Interviewer: A lysine on one helix of our target, a HEPN domain-containing protein from Vibrio, forms hydrogen bonds with both chains of an antibody Fv.

The target sequence is: MVAKPEDFLETAKRIIESENCSEADQRSAISRSYYAMYHKVLSILDKEPWTYSGRGCHASLITYLEKDSANEESIEQSQLRRLSYLLKQSRDSRVLSDYKLEKEVSPELVKMSILTAEKCIDLADQLANTSGNNSSAG

The starting Fv is: VH: QVQLVQSGAEVKKPGASVKVSCKASGYNSDVFNMNWVRQAPGQGLEWMGEINPLFGYTYYDEKFQGRVTMTRDTSISTAYMELSRLRSDDTAVYYCARYRAFLGGSFDYWGQGTTVTVSS VL: DIQMTQSPSFLSASVGDRVTITCRASQSVSSWLAWYQQKPEKAPKRLIYKASTLDSGVPSRFSGSGSGTEFTLTISSLQPEDFATYYCQQDLYPPYTFGQGTKLEIK

Predicted starting complex, target first:
Amino acid sequence: MVAKPEDFLETAKRIIESENCSEADQRSAISRSYYAMYHKVLSILDKEPWTYSGRGCHASLITYLEKDSANEESIEQSQLRRLSYLLKQSRDSRVLSDYKLEKEVSPELVKMSILTAEKCIDLADQLANTSGNNSSAG
Amino acid sequence: QVQLVQSGAEVKKPGASVKVSCKASGYNSDVFNMNWVRQAPGQGLEWMGEINPLFGYTYYDEKFQGRVTMTRDTSISTAYMELSRLRSDDTAVYYCARYRAFLGGSFDYWGQGTTVTVSS
Amino acid sequence: DIQMTQSPSFLSASVGDRVTITCRASQSVSSWLAWYQQKPEKAPKRLIYKASTLDSGVPSRFSGSGSGTEFTLTISSLQPEDFATYYCQQDLYPPYTFGQGTKLEIK
Repeated sequence: MVAKPEDFLETAKRIIESENCSEADQRSAISRSYYAMYHKVLSILDKEPWTYSGRGCHASLITYLEKDSANEESIEQSQLRRLSYLLKQSRDSRVLSDYKLEKEVSPELVKMSILTAEKCIDLADQLANTSGNNSSAG
Repeated sequence: QVQLVQSGAEVKKPGASVKVSCKASGYNSDVFNMNWVRQAPGQGLEWMGEINPLFGYTYYDEKFQGRVTMTRDTSISTAYMELSRLRSDDTAVYYCARYRAFLGGSFDYWGQGTTVTVSS
Repeated sequence: DIQMTQSPSFLSASVGDRVTITCRASQSVSSWLAWYQQKPEKAPKRLIYKASTLDSGVPSRFSGSGSGTEFTLTISSLQPEDFATYYCQQDLYPPYTFGQGTKLEIK
């Protein structure tokens, strides 16, 4: 089966609902929530985000959304900046979860990450729909 | 047990700055975004901005961009909102409010409010 | 920015009445909509979040419904302590805009 961005979020939710949810499971749920957002945002763009010297794909996506999308995308850049705001916060939570083993990951952070991903997906869906311009209908 | 306690009332002249504090207790304040909302006399609620206390990210409403700065000191569980170049129409009650992630978002706990009066 | 428009702006009703307040968003906010009650000189109190979920300790006479752009707050049998100003708020993305408020007066 081909995976969709939303499938990562559903996996994150199942992980935290398990009776034996470990801290490693919580960290994994944060990571899956982030990747749901990352891939969802990519899925609504008209263009492949630009590549920036010295930046990985995550930083490049954020830079593209914030600075270089205005003449490339049908979605208004101010809206893409809102997606970038959500992405940045969850990217840093993912970095904490994936790489900072000495830092405690709280259940609150996991639930915040899942909520942020839900908001990001809802916003992305709304923006994809409105880019079609419904103003001609009465 | 959750409490948000704000600093006391302030009287300022036009052109000055004000910095309001909001001390959190009874929860892990490092995780929940702190929001600032103001209400002018007889008027509705106006969202000003938020700060993520864990990473320090901020988002400000455009009308306050360039005049507002939101900060935090996690060692004392305190968030701050500073508004500069005050005008008489900045007279309002300023609230801090916790954004709750667990139960579908929105602002579940509010500070008591800080009255800021701007007059010459 | 998402504009939130409440109607009516003012409402006068009697104890025991069924009261409905509506909130319209200029763009879809999915279900990311909250309702607040504010009494004079007090901070707002959350009543409902995620459009329809009643906050802990809120009387069951309060309910919320809707999704997308149209939302309602209903008080099934108005009590004297319910006169206040009510606000809706979207929290899908910042700025987390509020409706202009509905002042509910008891006749």

What surrounds that lysine?

Designer: That is Lys119, on a helical face where Tyr85, Met112, Leu115 and Leu123 lie among charged residues such as Arg82, Asp92, Glu108 and Asp122. All the structures and binding outcomes here are predictions, not measurements. Antibody residues carry H: or L: for the heavy or light chain, target residues have no prefix, and numbering is sequential along each chain. Each design is built on and compared with the best so far, called the reference.

Interviewer: What does threonine in place of L:Ser28, in CDR-L1, do?

Designer: It ranks about level with the start, which remains the reference. Serine only grazes Gln126, whereas threonine rests against it and adds a backbone hydrogen bond. That closer contact brings no evident advantage.

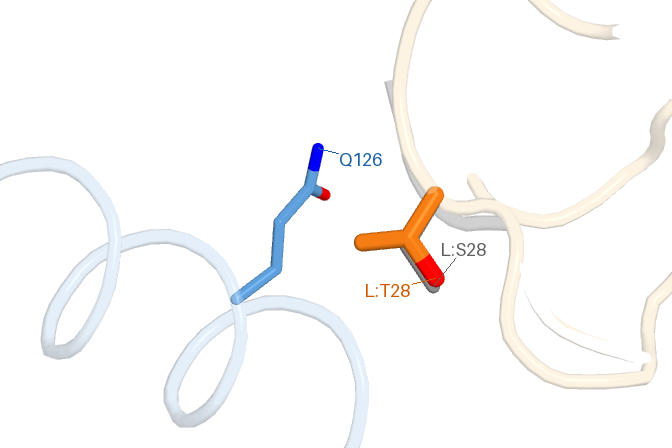
Threonine in place of L:Ser28 beside Gln126, with the old side chain gray, the new one orange and target residues blue. In every panel, a dashed line is a polar contact in that particular model; only those that persist from model to model count as bonds in the text.

Interviewer: And tyrosine in place of L:Leu92, in CDR-L3?

Designer: That design ranks far lower. Leucine nestles against Lys119, Asp122 and Leu123, but with tyrosine the antibody cannot be placed reliably on the target. A long ring with a polar tip may fit this spot poorly, though there are no new contacts to judge by.

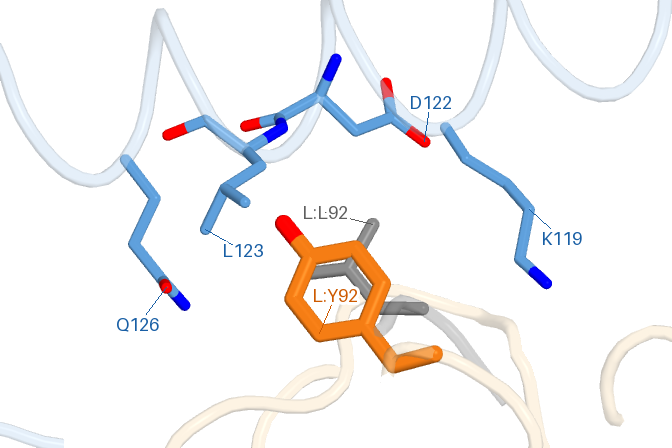
Tyrosine in place of L:Leu92, with Lys119, Asp122, Leu123 and Gln126.

Interviewer: What about phenylalanine in place of L:Tyr93 with alanine in place of L:Pro94, in the same loop?

Designer: The pair ranks higher and becomes the reference. Phenylalanine gives up tyrosine's hydrogen bond to Arg82, still lies against Arg82 and Leu123, and reaches Gln126. Alanine keeps the backbone hydrogen bond to Arg82 but loses proline's contact with Tyr85. Elsewhere, L:Ser30 lets go of Asp122. The loop may settle better with a less polar ring and a freer backbone, but neither mutation can be credited alone.

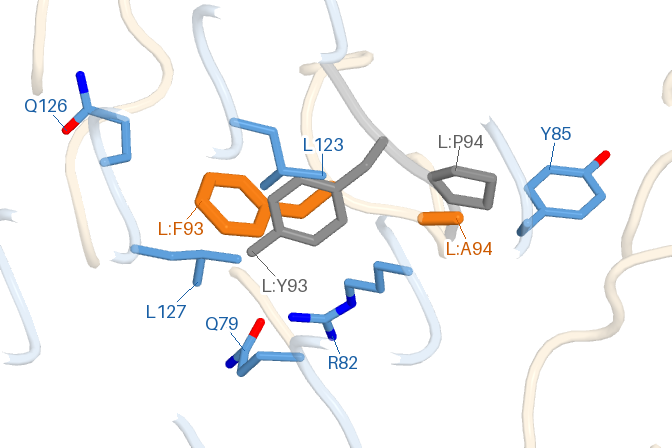
Phenylalanine in place of L:Tyr93 and alanine in place of L:Pro94, with target residues including Arg82, Tyr85, Leu123 and Gln126.

Interviewer: How does tyrosine in place of L:Trp32, in CDR-L1, fare alongside tyrosine in place of L:Phe93?

Designer: Together they rank lower, so neither is kept. L:Tyr32 preserves tryptophan's hydrogen bond to Asp122 and its contact with Leu115 and Lys119, but stops packing against Glu118 and Asp122. L:Tyr93 regains its bond to Arg82 and leaves Gln126. CDR-L1 picks up hydrogen bonds, while L:Leu92 loses touch with Asp122 and Leu123.

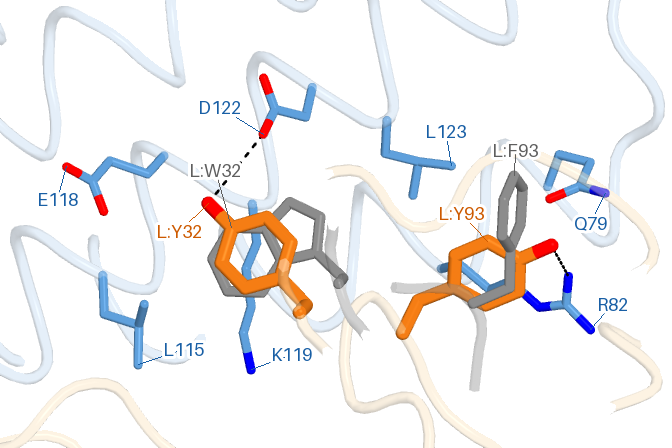
Tyrosine in place of both L:Trp32 and L:Phe93, with target residues including Arg82, Leu115, Lys119 and Asp122.

Interviewer: In CDR-H2, what comes of asparagine in place of H:Phe55?

Designer: It ranks lower than the reference. The phenylalanine ring covers Asp92 and Ser93, and asparagine exchanges that for a hydrogen bond to Asp92. Nearby, H:Tyr57 loses its own bond to Asp92 and its contact with Gln89. A broad ring seems to serve this patch better than a small amide, even with new hydrogen bonds appearing in CDR-L1.

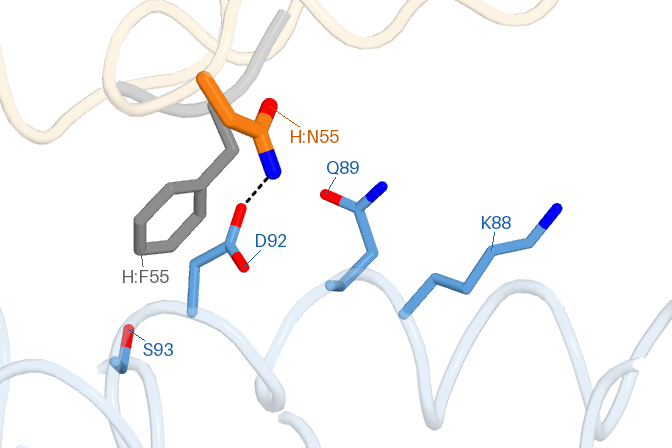
Asparagine in place of H:Phe55, with Lys88, Gln89, Asp92 and Ser93.

Interviewer: Suppose the only mutation is tyrosine in place of L:Trp32?

Designer: On its own it also ranks lower. Again the smaller ring keeps the Asp122 hydrogen bond but gives up packing against Glu118 and Asp122, and again L:Leu92 loses Asp122 and Leu123. New bonds from L:Gln27 and the L:Ser28 backbone to Gln126 do not compensate. I infer that tryptophan's wide indole both covers the helix and helps seat the leucine.

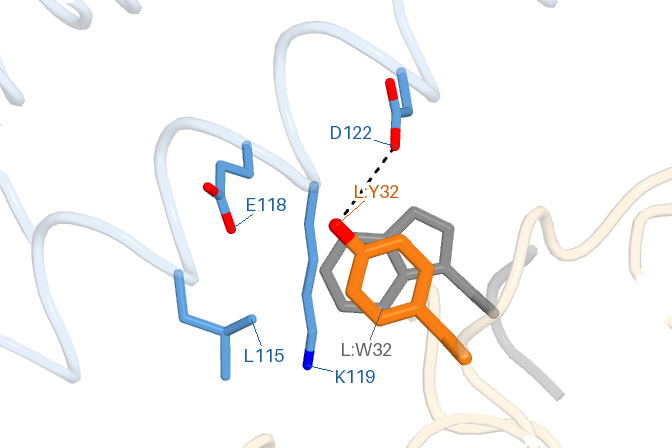
Tyrosine in place of L:Trp32, with Leu115, Glu118, Lys119 and Asp122.

Interviewer: What of glutamine in place of H:Ala101, in CDR-H3, with asparagine in place of L:Trp32?

Designer: This combination ranks far lower. Alanine touches Met112 and Leu115 in the reference, and tryptophan spans the helix from Leu115 to Asp122, but the new design has no dependable predicted arrangement. Losing the indole is a plausible cause, given the tyrosine result, although glutamine's share cannot be separated.

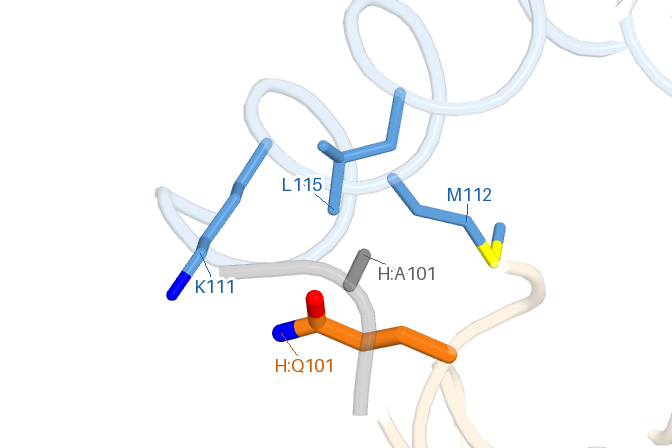
Glutamine in place of H:Ala101, with Lys111, Met112 and Leu115.

Interviewer: And tyrosine in place of H:Phe32, in CDR-H1?

Designer: That ranks higher and is carried forward. Either ring leans on Glu108, and the added hydroxyl shows no bond to the target. The gains are elsewhere: H:Asn33 hydrogen-bonds to Tyr85, H:Glu50 forms a salt bridge with Arg82, and H:Tyr59 bonds to the backbone of Ser78. The benefit may therefore be indirect, through how the heavy chain sits.

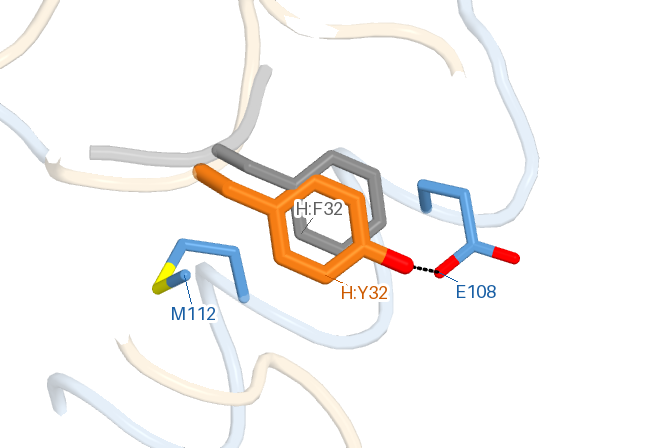
Tyrosine in place of H:Phe32, with Glu108 and Met112.

Interviewer: How does phenylalanine in place of L:Leu92 compare?

Designer: It ranks much lower. The ring keeps leucine's contacts with Asp122 and Leu123 and adds Gln126. Across the interface, however, the H:Asn33 bond to Tyr85 and the H:Glu50 salt bridge disappear, while other contacts form, including a salt bridge from L:Asp1 to Arg82. Accommodating the ring may shift the whole antibody unfavorably.

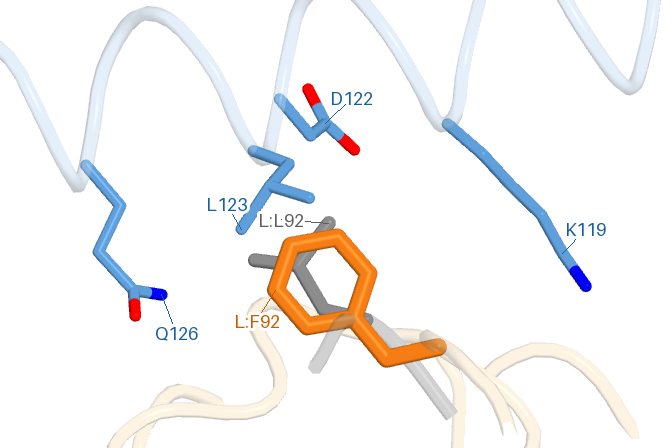
Phenylalanine in place of L:Leu92, with Lys119, Asp122, Leu123 and Gln126.

Interviewer: Take phenylalanine in place of H:Tyr57, in CDR-H2, with glutamate in place of H:Ala101. What happens?

Designer: The design ranks lower. Phenylalanine still lies along Tyr85, Lys88, Gln89 and Asp92, but lacking the hydroxyl, it loses the hydrogen bonds to Arg91 and Asp92. Glutamate drops alanine's contact with Met112 and only brushes Leu115, perhaps because a charge suits that oily patch poorly. Either mutation could be responsible, or both.

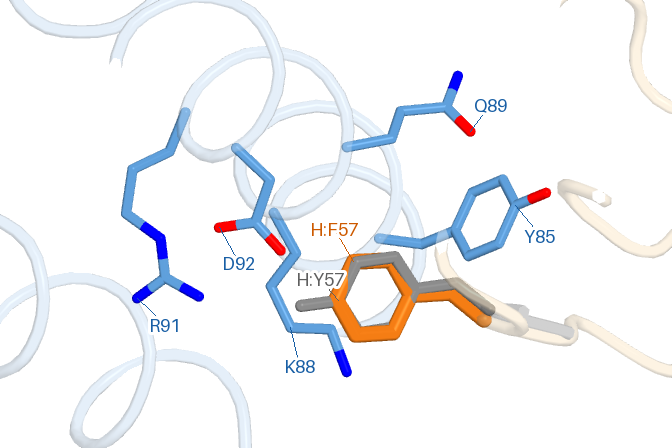
Phenylalanine in place of H:Tyr57, with Tyr85, Lys88, Gln89, Arg91 and Asp92.

Interviewer: What about phenylalanine in place of H:Glu50, in CDR-H2, and aspartate in place of L:Tyr96, in CDR-L3?

Designer: They rank far lower than the reference. Glutamate pairs with Arg82 and rests against Tyr85, whereas phenylalanine finds no consistent partner on the target. Aspartate makes its own salt bridge with Arg82, but does not reproduce tyrosine's hydrogen bonding to both Arg82 and Lys119. H:Asn33 and H:Asn52 also lose their bonds to Gln89. This polar network apparently needs more than an acid somewhere near the arginine.

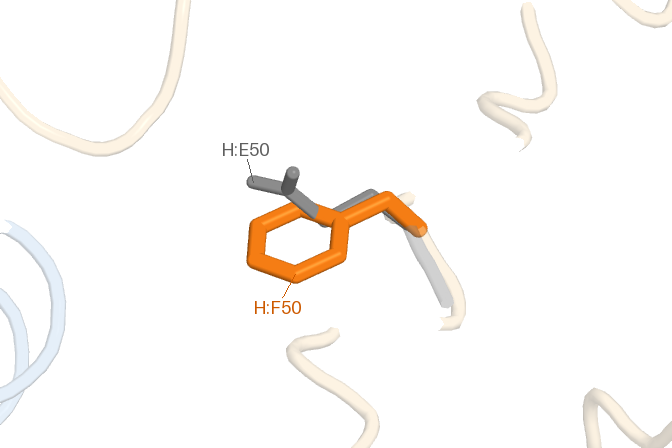
Phenylalanine in place of H:Glu50, with the old binder laid onto the new pose.

Interviewer: And valine in place of L:Leu92?

Designer: Valine ranks far lower too. Where leucine meets Asp122 and Leu123, this design yields no trustworthy placement to inspect. Valine is shorter and branches closer to the backbone. Since larger and smaller replacements both fare badly, leucine's particular shape probably matters beyond its hydrophobicity.

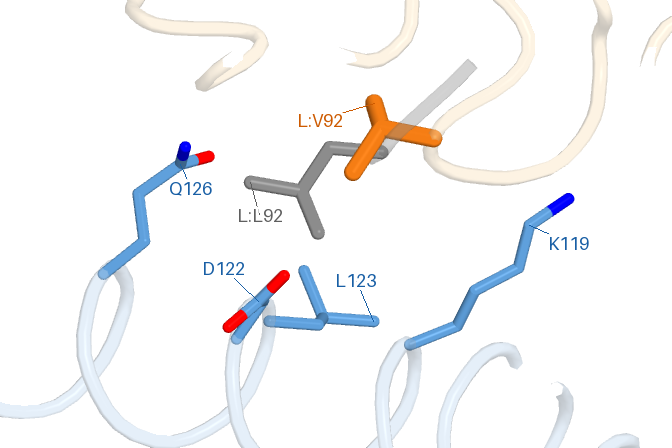
Valine in place of L:Leu92, with Lys119, Asp122, Leu123 and Gln126.

Interviewer: In CDR-H3, what does threonine in place of H:Arg100 do?

Designer: It ranks higher, giving a new reference. Both side chains only skim Met112 and Leu115, so the contacts do not explain the result. Removing a long, positively charged side chain might help the loop settle, but that is conjecture.

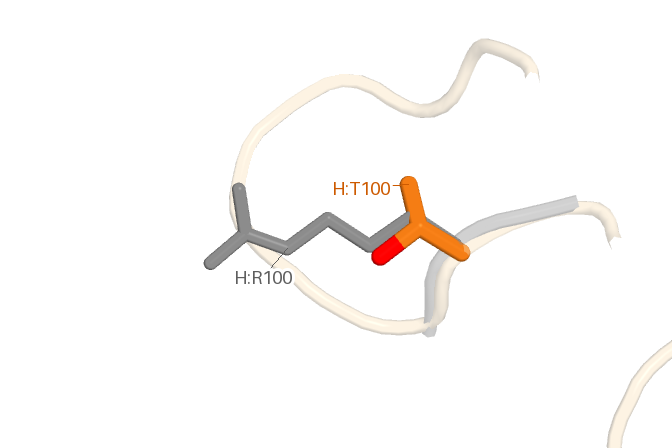
Threonine in place of H:Arg100, with no target residue near enough to be drawn.

Interviewer: How about glutamine in place of H:Asn52, in CDR-H2?

Designer: The ranking is essentially unchanged, and asparagine stays. The longer amide still touches Gln89 but no longer hydrogen-bonds to it. Meanwhile H:Phe55 loses contact with Gln89 and H:Phe102 gains contact with Glu108, so the changes may offset one another.

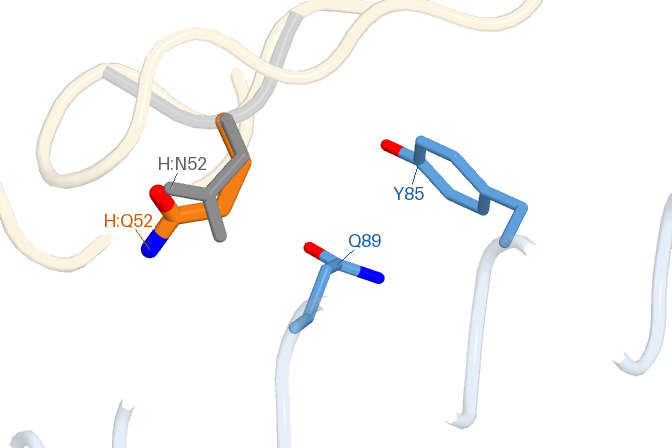
Glutamine in place of H:Asn52, with Tyr85 and Gln89.

Interviewer: And tyrosine in place of H:Ala101?

Designer: It ranks about the same, so the reference keeps alanine. Tyrosine retains the contacts with Lys111 and Met112 and extends to Glu108. There appears to be room for a ring, but little reward for filling it.

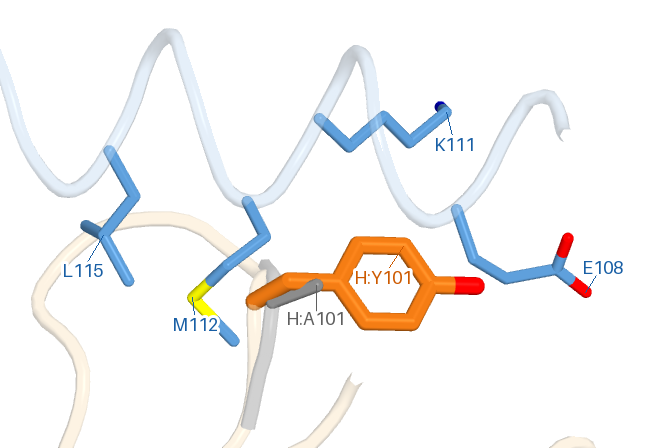
Tyrosine in place of H:Ala101, with Glu108, Lys111, Met112 and Leu115.

Interviewer: Which design stands highest overall?

Designer: The one with phenylalanine in place of L:Tyr93, alanine in place of L:Pro94, tyrosine in place of H:Phe32 and threonine in place of H:Arg100. It ranks far higher than the start, and its interface is predicted with confidence.

Its sequence is: VH: QVQLVQSGAEVKKPGASVKVSCKASGYNSDVYNMNWVRQAPGQGLEWMGEINPLFGYTYYDEKFQGRVTMTRDTSISTAYMELSRLRSDDTAVYYCARYTAFLGGSFDYWGQGTTVTVSS VL: DIQMTQSPSFLSASVGDRVTITCRASQSVSSWLAWYQQKPEKAPKRLIYKASTLDSGVPSRFSGSGSGTEFTLTISSLQPEDFATYYCQQDLFAPYTFGQGTKLEIK

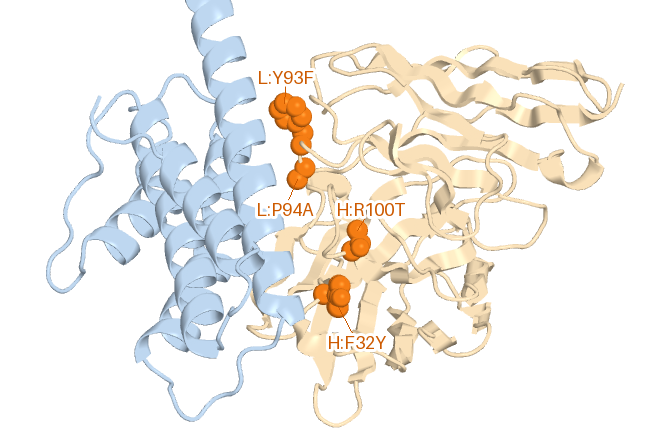
The whole final complex, with the target pale blue, the binder pale orange and side chains that differ from the start as orange spheres.

Interviewer: So what does this target want from a binder?

Designer: Along the helix bearing Lys119, the predictions favor a broad indole at L:Trp32 and the branched shape of L:Leu92, with L:Phe93 and L:Ala94 preferred as a pair. Around Tyr85 and Asp92 they favor aromatic cover from H:Phe55 and H:Tyr57. They also support keeping the H:Tyr57 hydroxyl, the H:Glu50 acid facing Arg82, and L:Tyr96 linking Arg82 to Lys119, although that evidence comes from paired mutations. H:Tyr32 and H:Thr100 are preferred, apparently for indirect reasons.

The predictions argue against aromatics or valine in place of L:Leu92, a smaller side chain in place of L:Trp32, and a small amide in place of H:Phe55. Extra contact alone need not improve predicted binding, and here new hydrogen bonds seem a poor trade for a well-fitted ring.